# Fitting a nanobody to the Nmd3 N-terminal domain

How can a binder cover greasy side chains while satisfying the charges and backbone groups beside them? That is the problem at this site, where a helix meets a strand on the Nmd3 N-terminal domain-containing protein from Archaeoglobales. All structures and outcomes here are model predictions, not measurements.

Target: MKHPCLVQIRDVDYKKLEDVVNRAGRFNVEVSKVKNGVDIYFDDVNDARVFISNVKKIHNFSIKFSTRFAGVRGGRVRVLFVYCLRGQHF

Starting nanobody: QVQLVESGGGLVQVGGSLRLSCVVSGSVKTILQMGWYRQAPGKRREMVADINFFDRTNYAGSVKGRFTISRDNAKKTSYLQMNNVKPEDTGVYYCRLGAGGIYWGQGTQVTVSS

This is the structural model for those sequences.
Amino acid sequence: MKHPCLVQIRDVDYKKLEDVVNRAGRFNVEVSKVKNGVDIYFDDVNDARVFISNVKKIHNFSIKFSTRFAGVRGGRVRVLFVYCLRGQHF
Amino acid sequence: QVQLVESGGGLVQVGGSLRLSCVVSGSVKTILQMGWYRQAPGKRREMVADINFFDRTNYAGSVKGRFTISRDNAKKTSYLQMNNVKPEDTGVYYCRLGAGGIYWGQGTQVTVSS
Repeated sequence: MKHPCLVQIRDVDYKKLEDVVNRAGRFNVEVSKVKNGVDIYFDDVNDARVFISNVKKIHNFSIKFSTRFAGVRGGRVRVLFVYCLRGQHF
Repeated sequence: QVQLVESGGGLVQVGGSLRLSCVVSGSVKTILQMGWYRQAPGKRREMVADINFFDRTNYAGSVKGRFTISRDNAKKTSYLQMNNVKPEDTGVYYCRLGAGGIYWGQGTQVTVSS
């Protein structure tokens, strides 16, 4: 079973944001612009983890993991995995 | 399935102009980058131009000021306007797409003649 994953990119300069988003293009993602970054939606957390591993080799991020309630289906709690990658050099 | 269909290649005189098009067909998620690469005989495939999710463009030094990349998101299409073409622009031009993977077109021949 695939677990969906949101990767949030926050508080990075424009050039780093562009590079990170370009690198997401090899994955099956939806991308949305938000106030201070982008949201990158992965269908499969394993792809998100590969992506995160790739971008952290090039850019400094603080990385926080969490889960969000994503409803109940068939009596089971569903969760969205969330990684927030925040820039270190403001 | 995702396919890239290039068109607009052909024979063009030195100093002339040509417009290449690349249409994305099939079901794709967010288009994050579109680009054009070229390969001349005996040479490696090289980047010519790209345009990203933020509409930022990049160009190879050899084409800067002569070529223009653009995109139409509604049509899922990128364009390469080639002006003031030179013999060294001869080659096969490939469309590249970043959207749920990396995809390449089959290529379209551009031949610059005097």

Numbering runs sequentially along each chain, not by an antibody scheme. Of the nanobody's binding loops, CDR1 (around position 30) follows the target's V29–V31 stretch, CDR2 (52–56) covers the helix near target E18 and V21, and CDR3 (98–102) meets the helix end at target G25. Each variant swaps binder residues in the parent sequence, the best design so far.

## Variant 1

Problem: With T30W/R56K, is predicted binding tightened or loosened?

Solution: Greatly loosened, by the look of it, and the model cannot place the binder reliably. In the parent, binder T30 hydrogen-bonds to target V29, E30 and V31, while R56 forms a salt bridge with target E18. Lysine keeps the charge, whereas tryptophan trades a hydroxyl for bulk. Crowding is plausible but unproven.

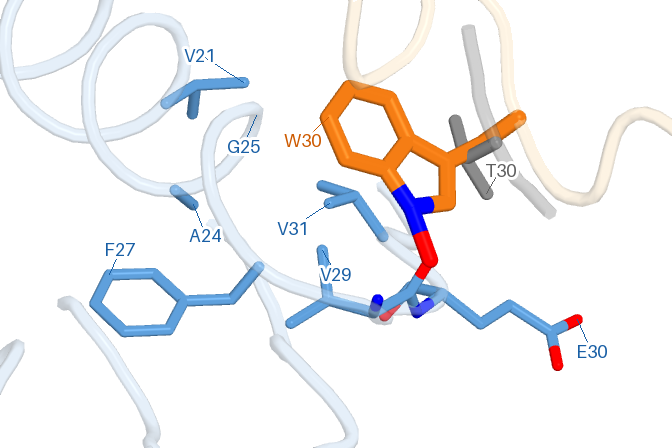
T30W near target V29, E30 and V31, with the old side chain gray, the new one orange and target residues blue. Dashes in these pictures mark polar contacts in a single prediction; the discussion ignores those that don't recur across predictions.

## Variant 2

Problem: Would L32F/D55G make modelled binding worse or better?

Solution: Better, so this becomes the parent sequence. Binder F32 keeps leucine's contacts with target V21, A24, G25 and V31 and also reaches V29, plausibly burying more greasy surface. However, binder T30 loses its hydrogen bonds to target V29 and E30. Position 55 has no lasting contact either way, and neither swap can claim the gain alone.

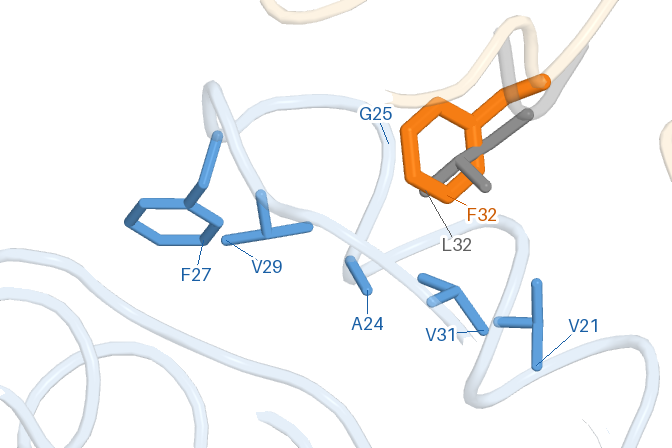
L32F among target V21, A24, G25, V29 and V31.

## Variant 3

Problem: T30S/F32L/A99S: keep or toss, on predicted binding?

Solution: Keep; it improves, giving a new parent. Binder S30 restores the backbone hydrogen bond to target V29, while L32 retreats to target A24 and V31. S99 only grazes the target. Elsewhere, binder S27 and K29 gain backbone hydrogen bonds to target N28, and G100 to target F27. Better backbone pairing may outweigh the lost packing.

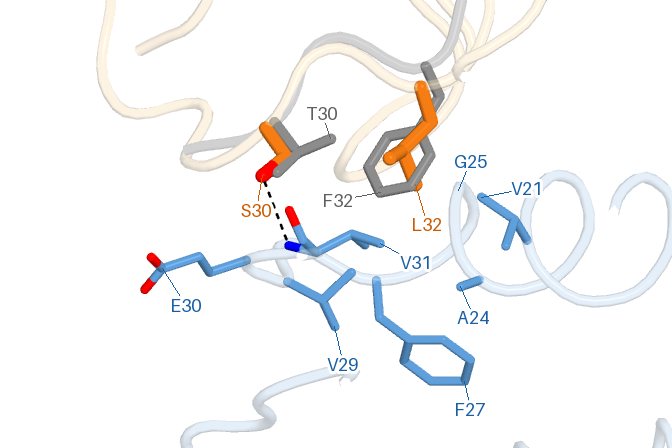
F32L and T30S beside target V21, A24, V29, E30 and V31.

## Variant 4

Problem: Does S27T/S30V retain, exceed or fall short of the parent's predicted binding?

Solution: It falls far short, with no trustworthy pose. In the parent, binder S27 bonds to target N28, and S30 to target V29 and V31. Both swaps add branching near the backbone, and valine removes a hydroxyl that may help hold the strand edge.

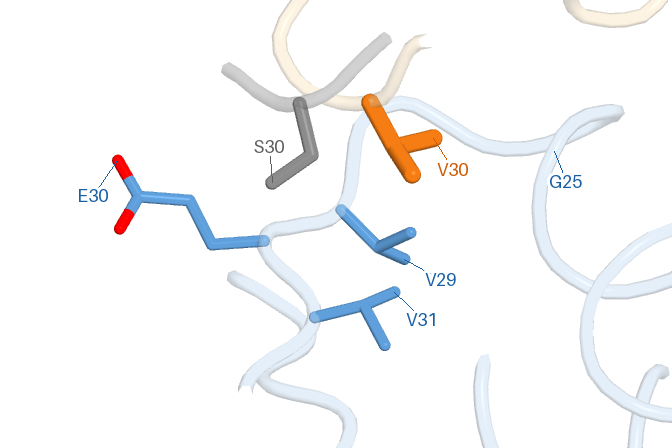
S30V beside target V29, E30 and V31.

## Variant 5

Problem: Does L32V/Q33Y tighten or loosen modelled binding?

Solution: It loosens it sharply. Binder position 32 shifts from target A24 and V31 to V21, N22 and G25, and Y33 loses glutamine's faint touch on target N22. Binder S27 releases target N28, but S30 and F54 gain contacts. These changes do not explain so large a drop.

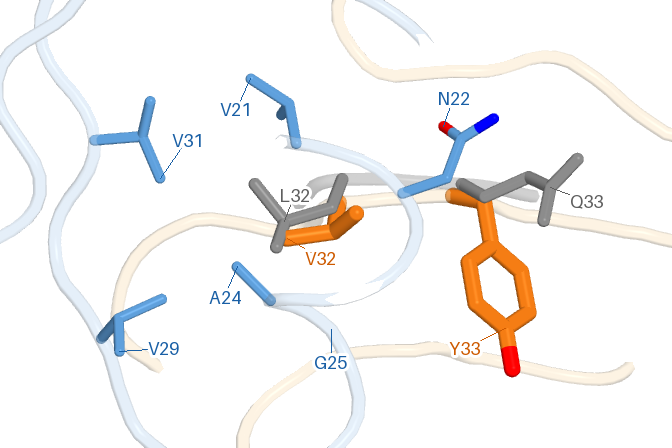
L32V and Q33Y near target V21, N22, A24, G25 and V31.

## Variant 6

Problem: Would K29R/S30T be expected to make binding worse or better?

Solution: Neither, so the parent stays. Binder R29 keeps lysine's salt bridge to target D43, adds one to E30 and bonds to the target's Y41 backbone. T30 reproduces serine's contacts. Extra polar bonds may gain little because they replace bonds to water.

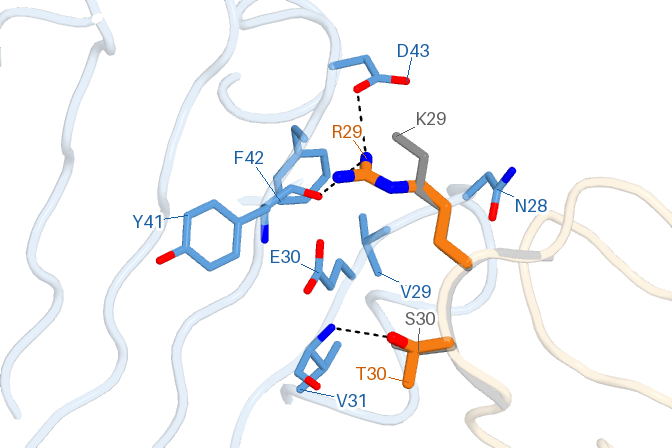
K29R and S30T near target N28, E30, V31, Y41 and D43.

## Variant 7

Problem: F53L/G101I: keep or toss, going by predicted binding?

Solution: Toss; it worsens greatly, and the pose becomes uncertain. In the parent, binder F53 lies against target V21, V31 and K33, and G101 pairs with the target's G25 backbone. Leucine lacks the broad ring, and isoleucine restricts a flexible backbone. Either could be responsible.

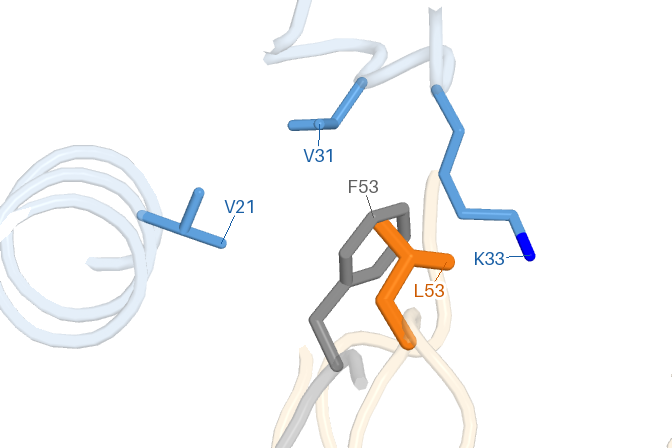
F53L beside target V21, V31 and K33.

## Variant 8

Problem: Does L32I/G98L retain, exceed or fall short of the parent's computed binding?

Solution: It exceeds it and becomes the parent. Binder position 32 moves from target A24 and V31 to V21, N22 and G25, while L98 rests against target G25, which glycine only brushed. Binder S30 gains a hydrogen bond to target E30 and F54 reaches target K33, though the backbone bonds to target N28 disappear.

Target G25 has no side chain, leaving a flat spot that hydrophobic groups can plausibly cover. Yet V32 touches the same residues in variant 5, so those contacts alone cannot explain the gain.

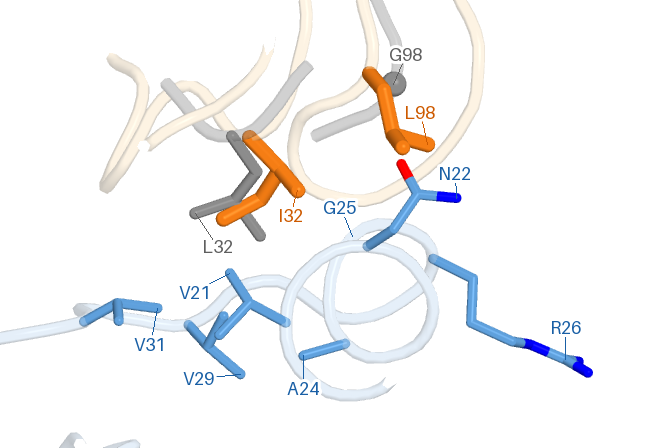
L32I and G98L around target V21, N22, G25 and R26.

## Variant 9

Problem: With S30N/L98F, is predicted binding tightened or loosened?

Solution: Much loosened, it seems. Binder N30 still bonds to the target's V31 backbone but loses serine's hydrogen bonds to V29 and E30. F98 extends from target G25 to R26. The added contact apparently cannot offset a looser strand pairing, though phenylalanine may carry its own cost.

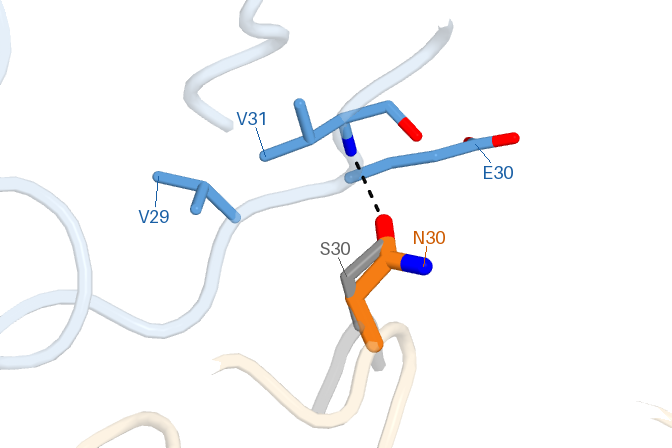
S30N beside target V29, E30 and V31.

## Variant 10

Problem: Would Q33N/R56H make modelled binding worse or better?

Solution: Neither, and the parent stands. Binder H56 replaces arginine's salt bridge to target E18 with a hydrogen bond and close packing, while N33 gives up a marginal contact with target N22. Target E18 seems not to require a full positive charge here.

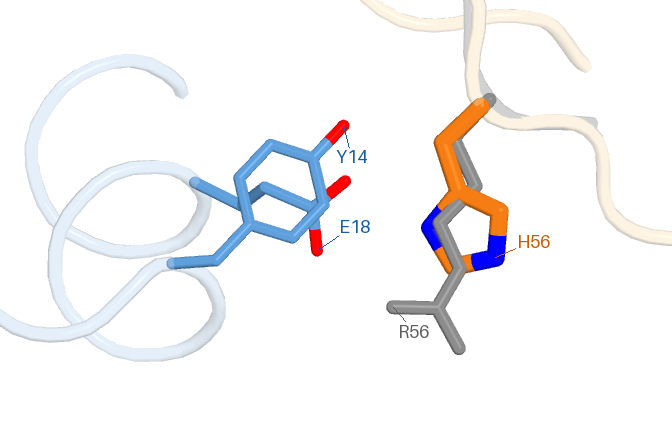
R56H near target Y14 and E18.

## Variant 11

Problem: I32L/Q33S: keep or toss, as far as predicted binding goes?

Solution: Either; it is about the same, so the parent remains. Binder L32 keeps target V21 and G25, exchanging N22 for A24 and V31. S33 makes no consistent contact. Leucine and isoleucine appear to be comparable ways of covering this patch.

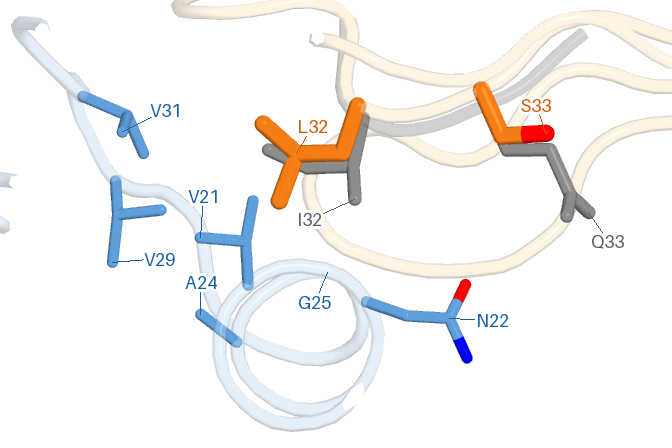
I32L and Q33S near target V21, N22, A24, G25 and V31.

## Variant 12

Problem: Does F54Y/G101Y retain, exceed or fall short of the parent's predicted binding?

Solution: It falls short. Binder Y54 still meets target Y14, L17, E18, V21 and K33 but loses V38, perhaps because its hydroxyl suits that greasy recess poorly. Y101 loses glycine's backbone bond to target G25. A new bond from binder N52 to target N22 evidently does not compensate.

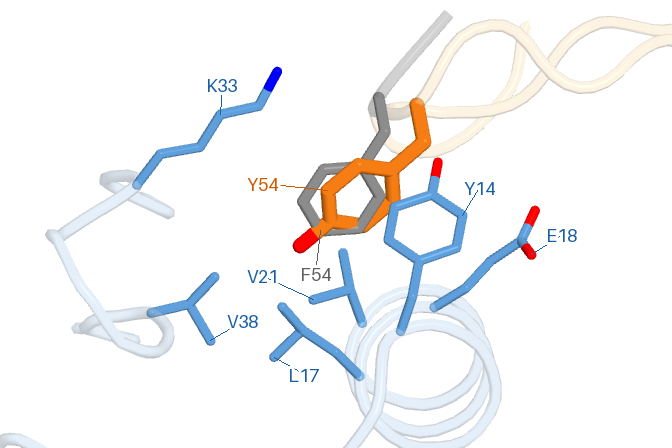
F54Y among target Y14, L17, E18, V21, K33 and V38.

## Variant 13

Problem: Does S30M/F54G tighten or loosen computed binding?

Solution: It loosens it severely, leaving no dependable pose. Methionine removes the binder's hydroxyl at the strand edge, while glycine deletes the ring nestled among target L17, V21 and V38. Either loss could account for the result.

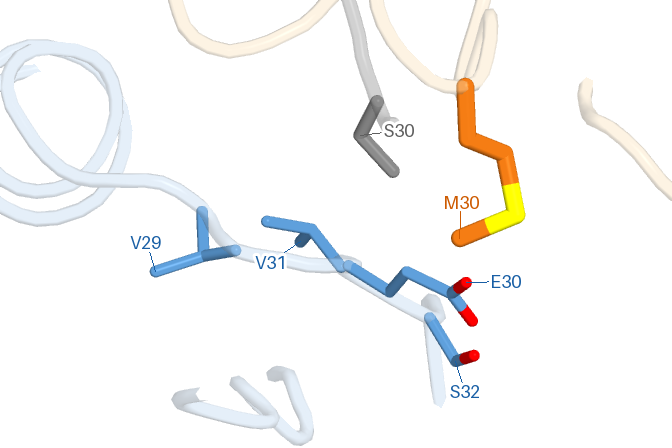
S30M beside target V29, E30, V31 and S32.

## Variant 14

Problem: Would K29R/I32N/N52L be expected to make binding worse or better?

Solution: Far worse. Binder R29 preserves the salt bridge to target D43. N32 bonds to the target's V21 backbone but gives up isoleucine's packing there, and L52 cannot make asparagine's hydrogen bond to target E18. Binder G100 also loses its bond to target F27. Mismatched polarity at both 32 and 52 is a plausible cause.

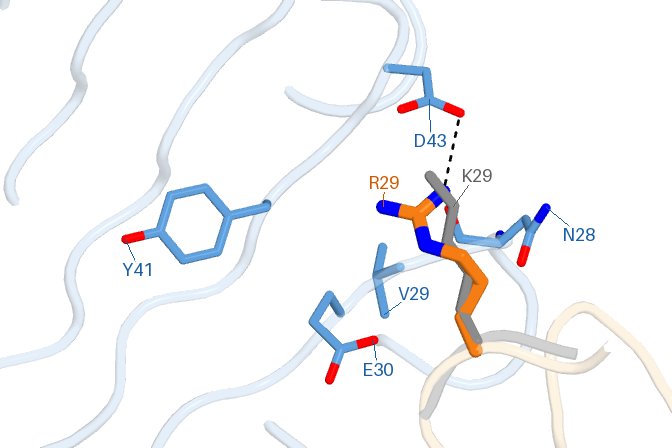
K29R near target N28, V29, E30 and D43.

## Variant 15

Problem: I32L/F53V: keep or toss, on modelled binding?

Solution: Toss; it worsens. Binder L32 makes the same contacts as in variant 11, where it is tolerated. V53 loses target V31 and only skims V21 and K33. Valine is probably too short to span them, although it is never tried alone.

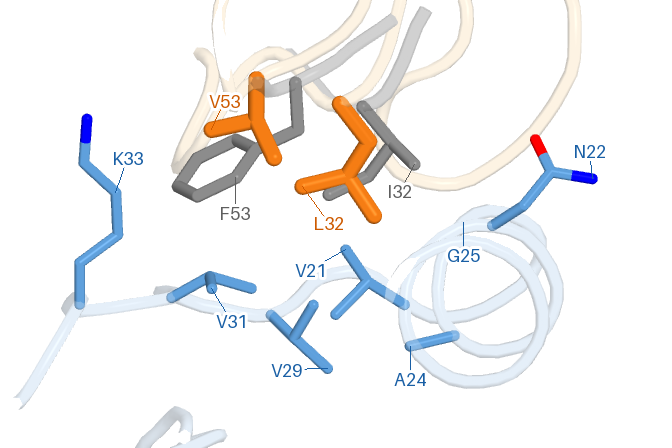
I32L and F53V near target V21, G25, V31 and K33.

## Variant 16

Problem: Does K29R/F53Y/R56K retain, exceed or fall short of the parent's predicted binding?

Solution: It roughly retains it, without displacing the parent. Binder R29 keeps the bridge to target D43. Y53 preserves phenylalanine's contacts and adds a hydrogen bond to the target's V31 backbone, while K56 touches target E18 without a salt bridge. Position 53 seems to have room for a hydroxyl on its ring.

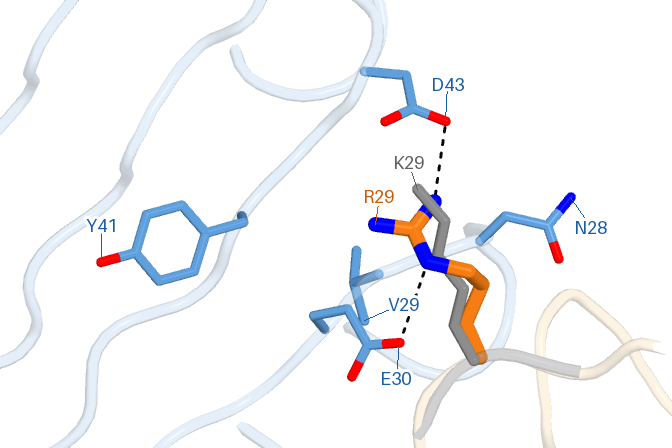
K29R beside target N28, V29, E30 and D43.

## Variant 17

Problem: With I32L/R56Q/G100L, is predicted binding tightened or loosened?

Solution: Greatly loosened. Binder L32 again covers target V21, A24, G25 and V31. L100 keeps glycine's backbone bonds and adds contact with target F27 and N28. Q56 leaves target E18 for Y14, binder F54 also loses E18, and binder S30 loses its bond to target E30. The binder may have shifted, but no single swap can be blamed.

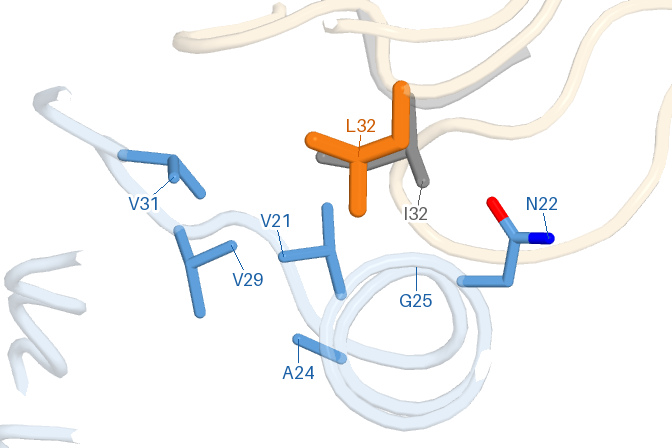
I32L among target V21, A24, G25 and V31.

## Variant 18

Problem: Would F53S/F54W/S99Y make computed binding worse or better?

Solution: Far worse, with no credible placement. Serine removes the binder ring covering target V21 and V31, tryptophan may overfill the recess by target L17, and tyrosine adds bulk where serine merely brushes target G25. These effects cannot be separated.

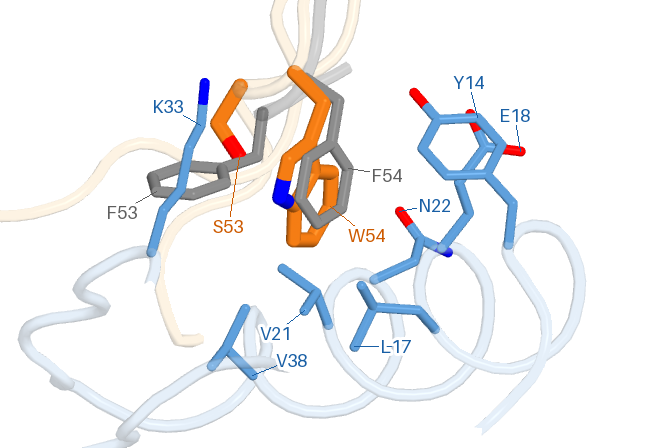
F54W and F53S, laid onto the earlier design's pose, near target Y14, L17, V21, K33 and V38.

## Variant 19

Problem: S30R/F53I/L98Q: keep or toss, going by predicted binding?

Solution: Toss; it worsens greatly, and the model settles on no reliable pose. The binder loses its small hydroxyl residue beside target V31, its ring over target V21 and its hydrophobic cover on target G25. Any of these could matter.

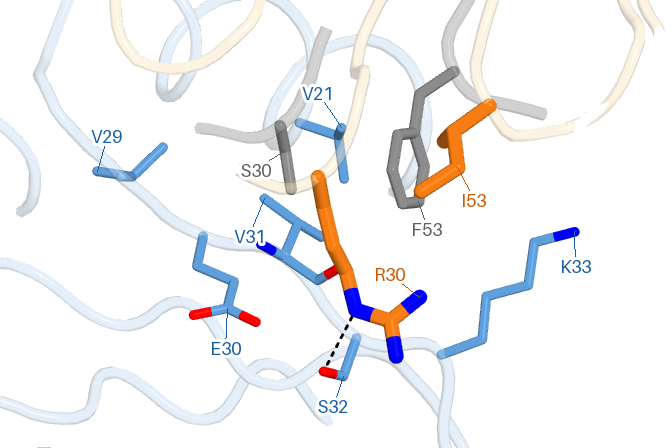
S30R and F53I near target V21, V29, E30, V31 and K33.

## What this target wants

The best design is variant 8, which carries T30S/L32I/D55G/G98L/A99S. Its predicted binding is far better than the starting nanobody's, and its modelled interface is confident.

Final nanobody: QVQLVESGGGLVQVGGSLRLSCVVSGSVKSIIQMGWYRQAPGKRREMVADINFFGRTNYAGSVKGRFTISRDNAKKTSYLQMNNVKPEDTGVYYCRLLSGGIYWGQGTQVTVSS

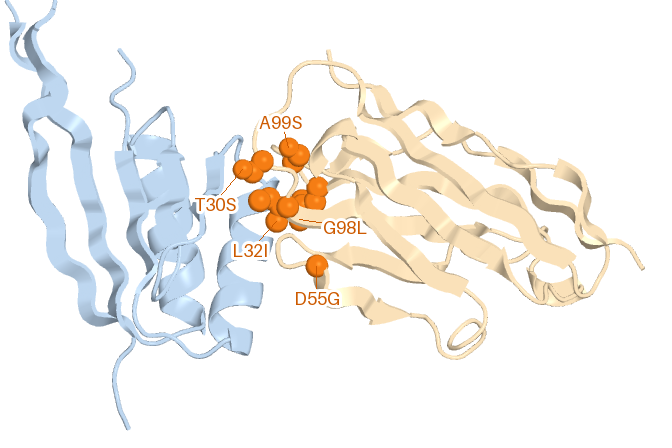
The final complex, with the target pale blue, the binder pale orange and side chains that differ from the start as orange spheres.

Because the swaps come in groups, each preference is an inference. Along the target's V29–V31 stretch, the predictions favor a small hydroxyl residue, serine or threonine, at binder position 30, and lysine or arginine at 29 to meet target D43.

Over the helix, they favor a hydrophobic isoleucine, leucine or phenylalanine at binder 32, phenylalanine or tyrosine at 53, and phenylalanine at 54. Target E18 is served by binder N52 and by arginine, histidine or lysine at 56. At target G25, the favored arrangement is binder L98 alongside G100 and G101, whose backbones hydrogen-bond to the helix end.

The predictions argue against larger or nonpolar residues at binder 30, losing either aromatic ring, and adding side chains at 100 or 101. They also give no reason to add contacts at the expense of the backbone pairing and hydrophobic fit already in place.